Designing a minibinder against a sigma-70 subunit

The target is RNA polymerase subunit sigma-70 from Verrucomicrobiota: MSDFRPRSHEQFMRLFIASEPEVLRYILAVIPNVTDARDVLQETAAALWRKMDGYDPAAPFTPWACRFAANEIRAFLRREHRQRRWLDADVAELLRVHQEQALQSDDGSAEHLRECLESLPPAQHELLRRYYFEEQPVEAIARALNRTADAVYKTLQRSRQALADCLKRKQEAAA

The starting minibinder is: MTREELYNKLISIDIEKMRLGQRARAIIASSPDDDDHDDDIDRLFREMLSALNEFIEVRRIFRIMRR

Folding the sequences together gives this model.
């Protein structure tokens, strides 16, 4: 049968496994806690499995999967924040970040990014080069550095946040 | 563009995706039971998806330039 939809569980699992690092990165952009992000990834996989007959094989899988991840991210955060309504300073900090980001414009120049990259601690700069330039999978980086994959993801996230903060300071100084 | 410039571009796209995600998280956290902001949250997730698509395209170009 000549059908463009995945017809077998094996074909669908191959697509998901290939997309998993990108889907996880998408989730981590919103949910920086790696344990929580992996839980959301599991829920995303379950949702994709239930809807696998709806996948159009002419379209790229990863963007389709990330639309499911967005739904699961929203559900997770709403549950988490309801359960923590008697909360602490974390909710106040999230509201402060939202107000600051609502005032932000686009990134600074490529020159600002180069300067910020040069200012990173050498270990963080090397990690970014391994991940982005050398395209090493996180699992390979973790083995090379004798760390867990989760520790590598956490360090990548901190490095990106440090760059974002540095870029913001340079934009404000140039204004 | 050089491979260094594409490398910097990949990082820049991931930073933008992270900023969009932080904004979406903040909106959701401020109104967890309220659907009034669903359009804003949906727009932010669509922008994150656009950034993902740009990342994939830039990475494809980066890989073509690899020797």
């Amino acid at each position: 049968m000549s059908d463009f939809r995945p017809r077998s569980h094996e074909q669908f699992m191959r697509l998901f496994i290939a997309s998993e690092p990108e889907v996880l990165r998408y989730i981590l952009a919103v949910i920086p806690n790696v344990t929580d992000a992996r839980d959301v990834l599991q829920e995303t996989a379950a949702a994709l499995w239930r809807k696998m007959d709806g996948y159009d094989p002419a379209a790229p899988f990863t963007p389709w999967a990330c639309r499911f991840a967005a739904n699961e991210i929203r559900a997770f955060l709403r549950r988490e924040h309801r359960q923590r309504r008697w909360l602490d300073a974390d909710v106040a900090e999230l509201l402060r970040v939202h107000q600051e980001q609502a005032l932000q414009s686009d990134d600074g120049s490529a020159e600002h990014l180069r300067e910020c990259l040069e200012s990173l601690p050498p270990a963080q700069h090397e990690l970014l080069r391994r991940y982005y330039f050398e395209e090493q999978p996180v699992e390979a980086i973790a083995r090379a550095l004798n760390r867990t994959a989760d520790a590598v993801y956490k360090t990548l996230q901190r490095s990106r946040q440090a760059l974002a903060d540095c870029l913001k300071r340079k934009q404000e100084a140039a204004a | 563009m050089t491979r260094e410039e594409l490398y910097n571009k990949l990082i820049s796209i991931d930073i933008e995706k992270m900023r969009l995600g932080q904004r979406a998280r903040a909106i959701i956290a401020s109104s967890p039971d309220d659907d009034d902001h669903d359009d804003d949250i949906d727009r932010l997730f669509r922008e994150m998806l656009s950034a993902l698509n740009e990342f994939i395209e830039v990475r494809r170009i980066f890989r073509i330039m690899r020797r």

All structures and binding outcomes here are computational predictions, and none has been measured.

What happens when E4R and M18F are made together in the binder's first helix? The variant ranks far lower. Glu4 forms a salt bridge with target Arg129, which an arginine cannot replace. Phe18 keeps the methionine's contacts with target Arg160 and Gln161 and adds Ala164, but binder Gln22 loses its hydrogen bond to Gln161. Either mutation could be responsible.

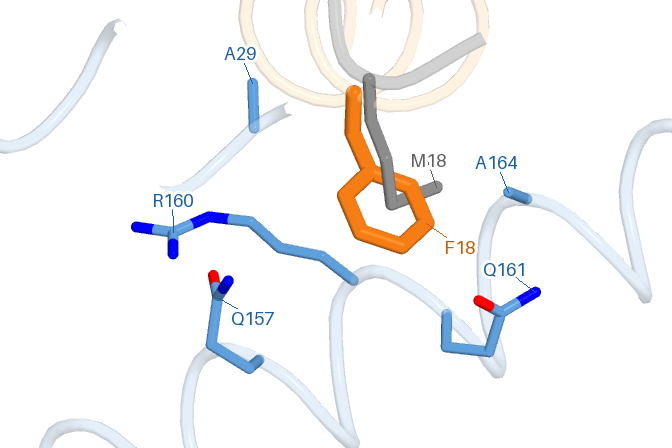
M18F near target Arg160, Gln161 and Ala164, with the old side chain in gray, the new one in orange and target residues in blue. Throughout, dashed lines are the polar contacts of just the one model drawn; the description keeps to bonds found in a majority of the models.

How do A26G and I27V fare, further along that helix? They come out behind in the prediction. Binder Ala26 and Ile27 both rest against target His98, and the smaller replacements let go of it, with Gly26 only grazing target Leu94. Lost packing is a plausible cause, as is glycine's tendency to loosen a helix.

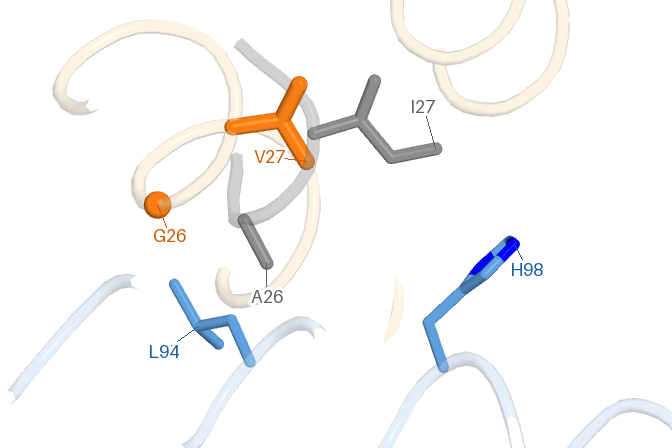
A26G and I27V beside target Leu94 and His98.

What does G21W do in the middle of the first helix? The modelled interface deteriorates sharply. Gly21 lies in faint contact with target Ala29 and Val30. Tryptophan hydrogen-bonds to the Val30 backbone and presses against Val30, Ile73 and Leu77, but binder Arg25 loses its packing with Val30 and Leu77, and binder Ile28 leaves target Arg74. The large ring may crowd out its neighbours.

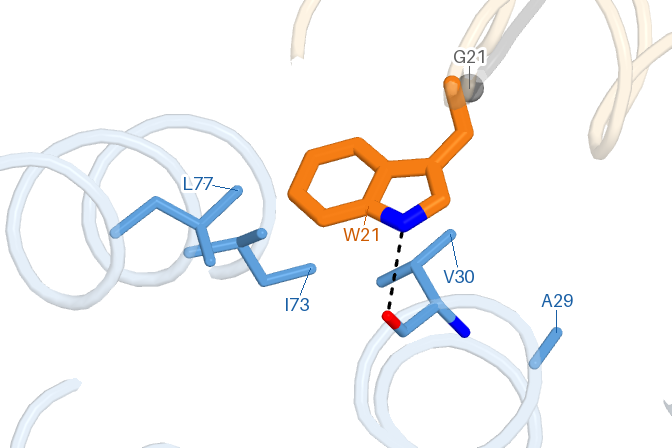
G21W among target Ala29, Val30, Ile73 and Leu77.

What about Y7V with A29T? This variant ranks far lower, and the prediction cannot place it reliably on the target. Binder Tyr7 lies against target Arg129, Tyr132 and Phe133, whereas binder Ala29 only brushes target His81 and Leu94. Losing the aromatic ring is the likelier culprit, though both new residues are also beta-branched and less comfortable in a helix.

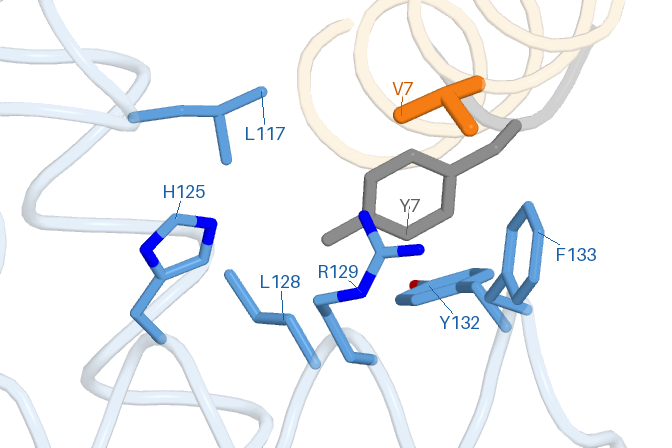
Y7V near target Arg129, Tyr132 and Phe133, with the variant laid onto the earlier design's pose.

Does the pair L10M and F45W make a difference? The ranking is essentially unchanged. Binder position 10 skims target Tyr132 either way. In the second helix, Phe45 sits against target Tyr26, Ala70 and Ile73. Tryptophan keeps the latter two and trades Tyr26 for Val30, suggesting that this largely hydrophobic patch can accommodate another aromatic ring.

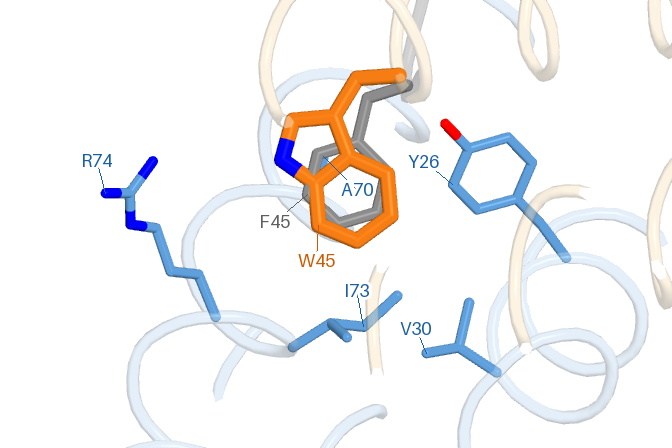
F45W with target Tyr26, Val30, Ala70 and Ile73.

Where do S30M and D35K leave the design? It falls far behind in the prediction and adopts a different pose. Binder Ser30, at the end of the first helix, lightly touches target Leu95, while Met30 finds no lasting partner. In the loop, Asp35 lies near target Arg78, but Lys35 ends up beside Gln161. A positive charge may be unwelcome near Arg78, though these faint contacts do not explain so large a move.

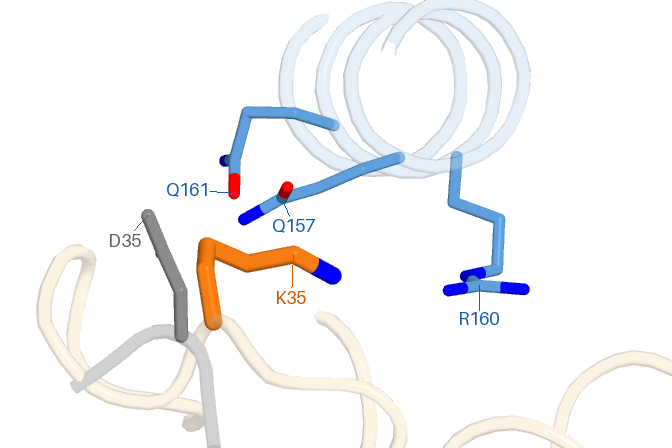
D35K near target Gln157, Arg160 and Gln161, with the old binder laid onto the new pose.

How does the binder take R3Y and L52F? It ranks much lower. Near the start of the first helix, Tyr3 drops the arginine's contact with target Phe133, and neighbouring Glu4 switches its salt bridge from target Arg129 to Arg114. In the second helix, Leu52 meets target Cys66, and phenylalanine also reaches Glu22, Thr62 and Pro63. The broader contact does not rescue the variant, and the blame cannot be divided.

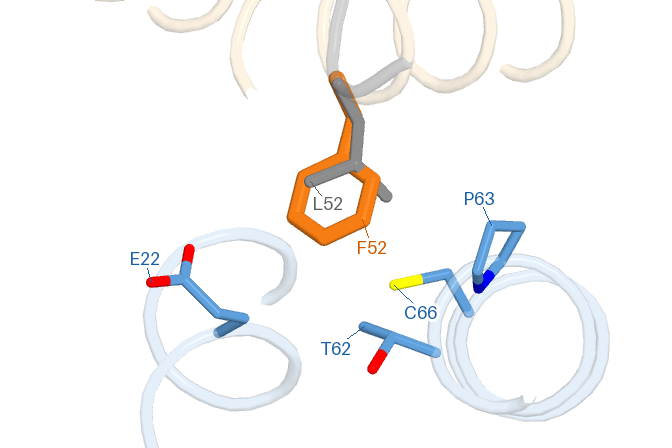
L52F against target Glu22, Thr62, Pro63 and Cys66.

What follows from F45V and R63H, both in the second helix? The variant comes out far behind, with no dependable predicted placement. Valine is probably too short to fill Phe45's place against target Tyr26, Ala70 and Ile73. Histidine, usually uncharged, is a poor substitute for Arg63 in its salt bridge with target Glu135. Both losses may contribute.

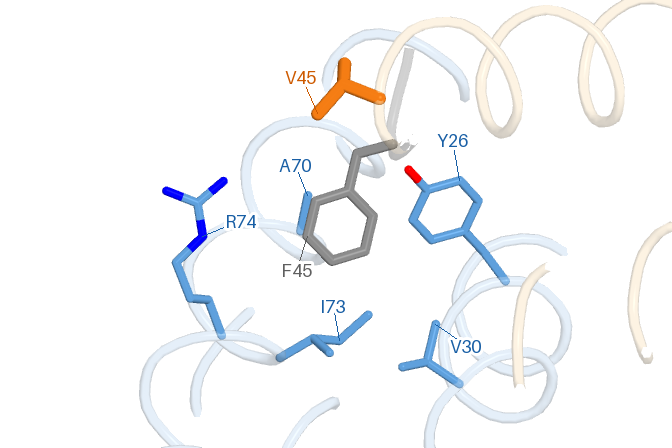
F45V near target Tyr26, Ala70 and Ile73, with the variant laid onto the earlier design's pose.

What is the effect of N8E with P32D? The variant ranks about level with the current lead. In the first helix, Glu8 exchanges the asparagine's packing against target Leu113 for a salt bridge with Arg114. In the loop, Asp32 gives up the proline's contacts with target Arg78 and His81. Gain and loss may cancel, or neither may matter much.

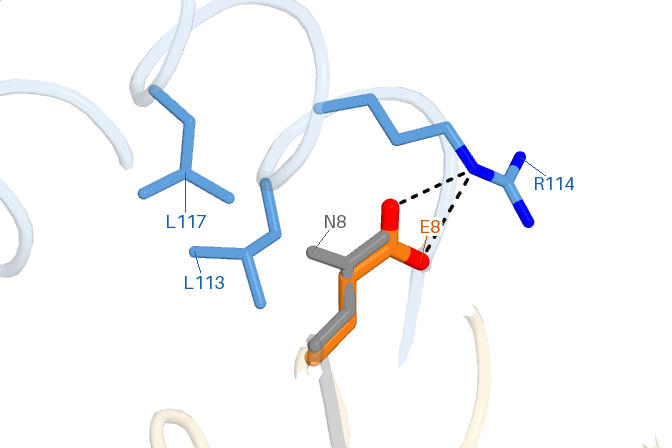
N8E beside target Leu113, Arg114 and Leu117.

How does N53V perform on its own? The modelled interface deteriorates greatly. Asn53, in the second helix, scarcely reaches target Pro63. Valine makes fuller contact with it, and binder Ile15 gains target Leu167, so the contacts do not account for the result.

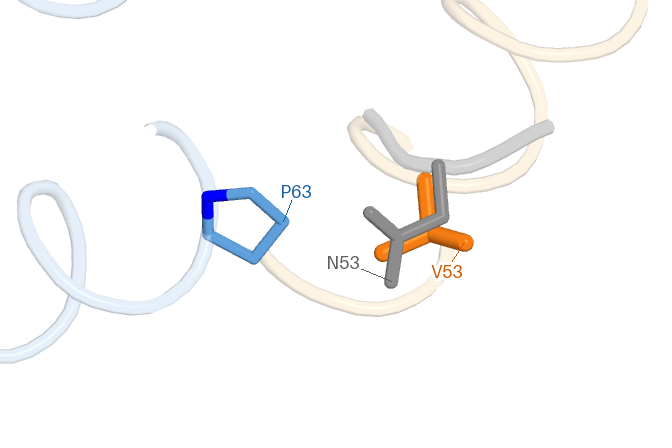
N53V next to target Pro63.

What happens with R59Y, later in the same helix? It ranks far lower. Binder Arg59 forms a salt bridge with target Glu22, despite lying near the like-charged target Arg25. Tyrosine instead hydrogen-bonds to target Glu135 and leans against it, while binder Arg63 loses its packing there. The charge pair with Glu22 seems worth more than relief from the repulsion.

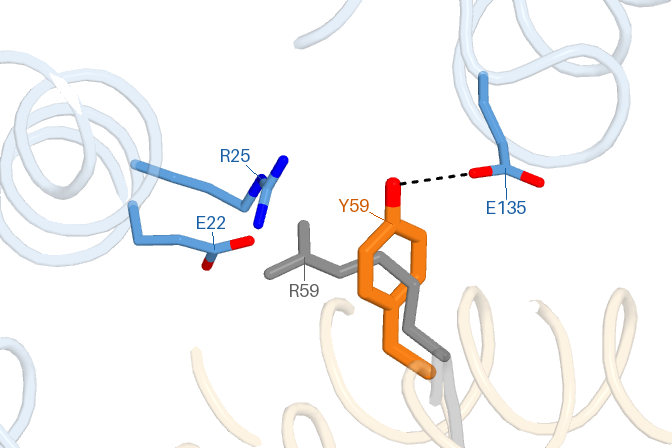
R59Y among target Glu22, Arg25 and Glu135.

And G21E together with P32Q? The variant comes out well behind in the prediction, and its pose shifts. Neither new residue holds a target contact, and the salt bridges from binder Asp14 to target Arg25 and from binder Asp33 to target Arg82 disappear. Since an earlier variant tolerated losing Pro32, suspicion falls on Glu21, which brings bulk and charge toward target Ala29 and Val30.

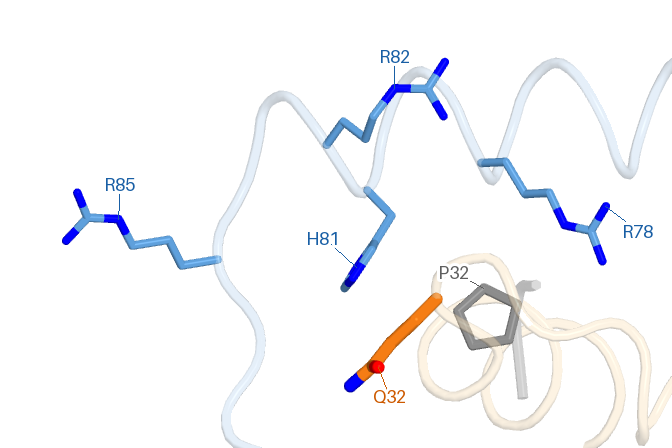
P32Q near target Arg78, His81, Arg82 and Arg85.

Do S12R and A26F change the picture? The ranking stays about where it was. In the first helix, Arg12 firms up the serine's slight contact with target Leu113, and Phe26 meets target Leu95 where alanine met His98. These sites appear to have room for larger side chains, with no net predicted benefit.

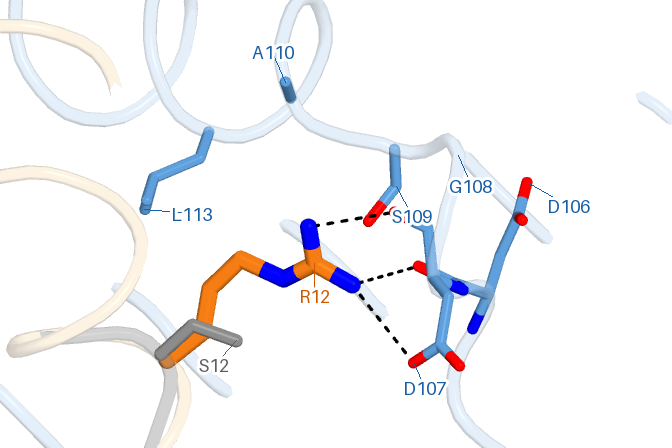
S12R near target Asp107, Ser109, Ala110 and Leu113.

What does R25A do to the binder's first helix? It draws roughly even with the current lead. The arginine hydrogen-bonds to the backbone of target Val30 and lies along Val30 and Leu77, both of which alanine only grazes. Well connected as it looks, this side chain seems dispensable here.

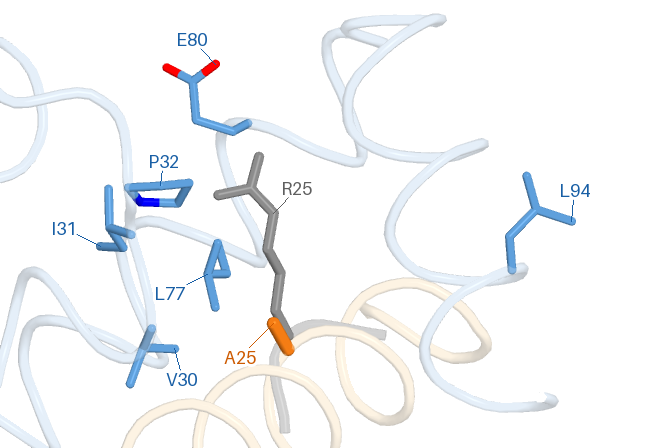
R25A near target Val30, Leu77 and Glu80.

How does M18Q fare by itself? It ranks higher and becomes the current lead. Binder Met18 rests against target Arg160 and Gln161, whereas glutamine lies against Gln157 and hydrogen-bonds to both its backbone and Arg160. Binder Ile15 also gains contact with Arg160, and binder Ala26 with target Leu94. This polar surface probably suits an amide, which can donate and accept hydrogen bonds, better than methionine or the phenylalanine tried earlier.

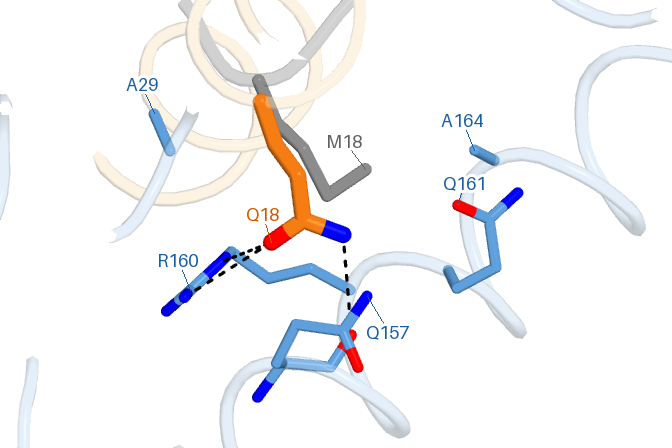
M18Q with target Gln157, Arg160 and Gln161.

With Gln18 in place, what does F45L do? The modelled interface deteriorates. Leucine keeps the backbone hydrogen bond to target Tyr26 and the contact with Ala70, but no longer lies against Tyr26 or Ile73. Taken with the tryptophan and valine variants, this suggests that binder position 45 needs aromatic bulk as well as hydrophobicity.

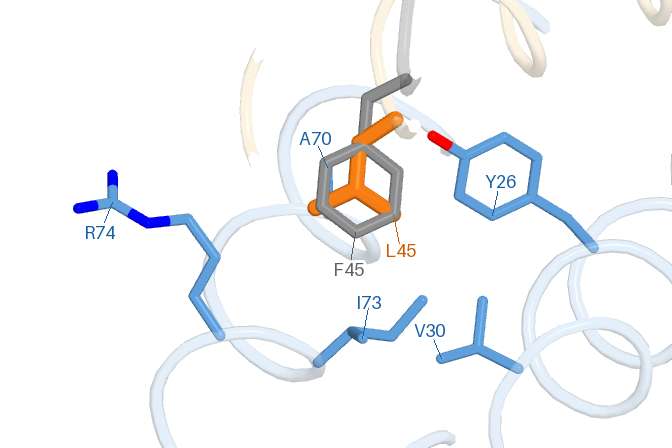
F45L near target Tyr26, Ala70 and Ile73.

What comes of adding D14E and K17M to the current lead's first helix? The variant comes out ahead in the prediction, and both mutations are kept. Glu14 preserves the aspartate's salt bridge with target Arg25 and hydrogen bond to Tyr132, while its longer side chain also rests against Arg25 and Arg160. Lys17 holds a positive charge close to that same Arg25, and methionine replaces the likely repulsion with packing. Elsewhere, the binder's own Arg25 gains a salt bridge with target Glu80. Neither mutation is tried alone, so the credit belongs to the pair.

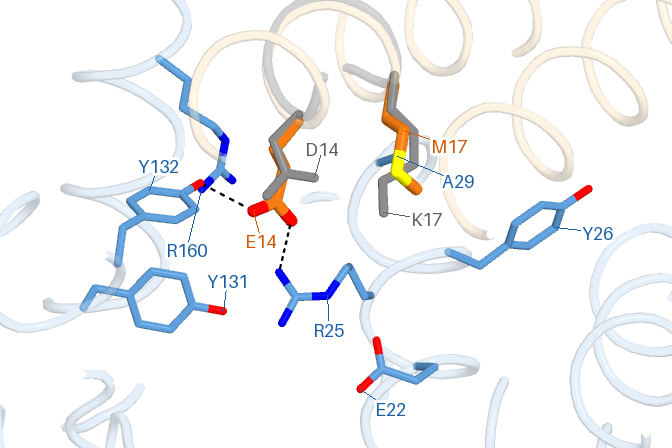
D14E and K17M around target Arg25, Tyr132 and Arg160.

Which design is best overall? The one carrying M18Q, D14E and K17M ranks far higher than the start, with a confidently predicted interface: MTREELYNKLISIEIEMQRLGQRARAIIASSPDDDDHDDDIDRLFREMLSALNEFIEVRRIFRIMRR

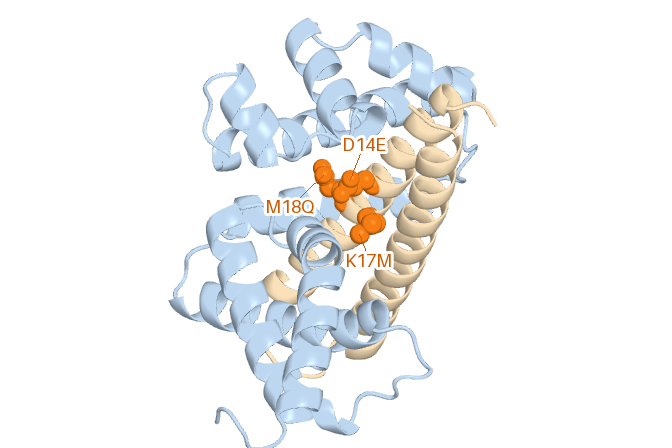
The whole final complex, with the target in pale blue, the binder in pale orange and the side chains that differ from the start as orange spheres.

What does this target want from a binder? On the first helix, the predictions favor a hydrogen-bonding amide at position 18, facing target Gln157 and Arg160, and glutamate at 14 paired with uncharged methionine at 17, facing target Arg25. The best model also retains binder Tyr7 against target Tyr132 and Phe133, and Glu4 opposite target Arg129, although those two are only ever changed alongside other residues.

On the second helix, the predictions favor a large aromatic side chain at position 45, against target Ala70 and Ile73, and arginine at 59 for target Glu22. Binder Arg63 pairs with target Glu135, and the untested Asp38 and Asp42 complement target Arg74.

The predictions argue against bulk at binder position 21, a smaller side chain at 45, valine at 53, and trimming 26 and 27 together. Extra contacts alone are a poor guide, since several variants that add them rank far lower.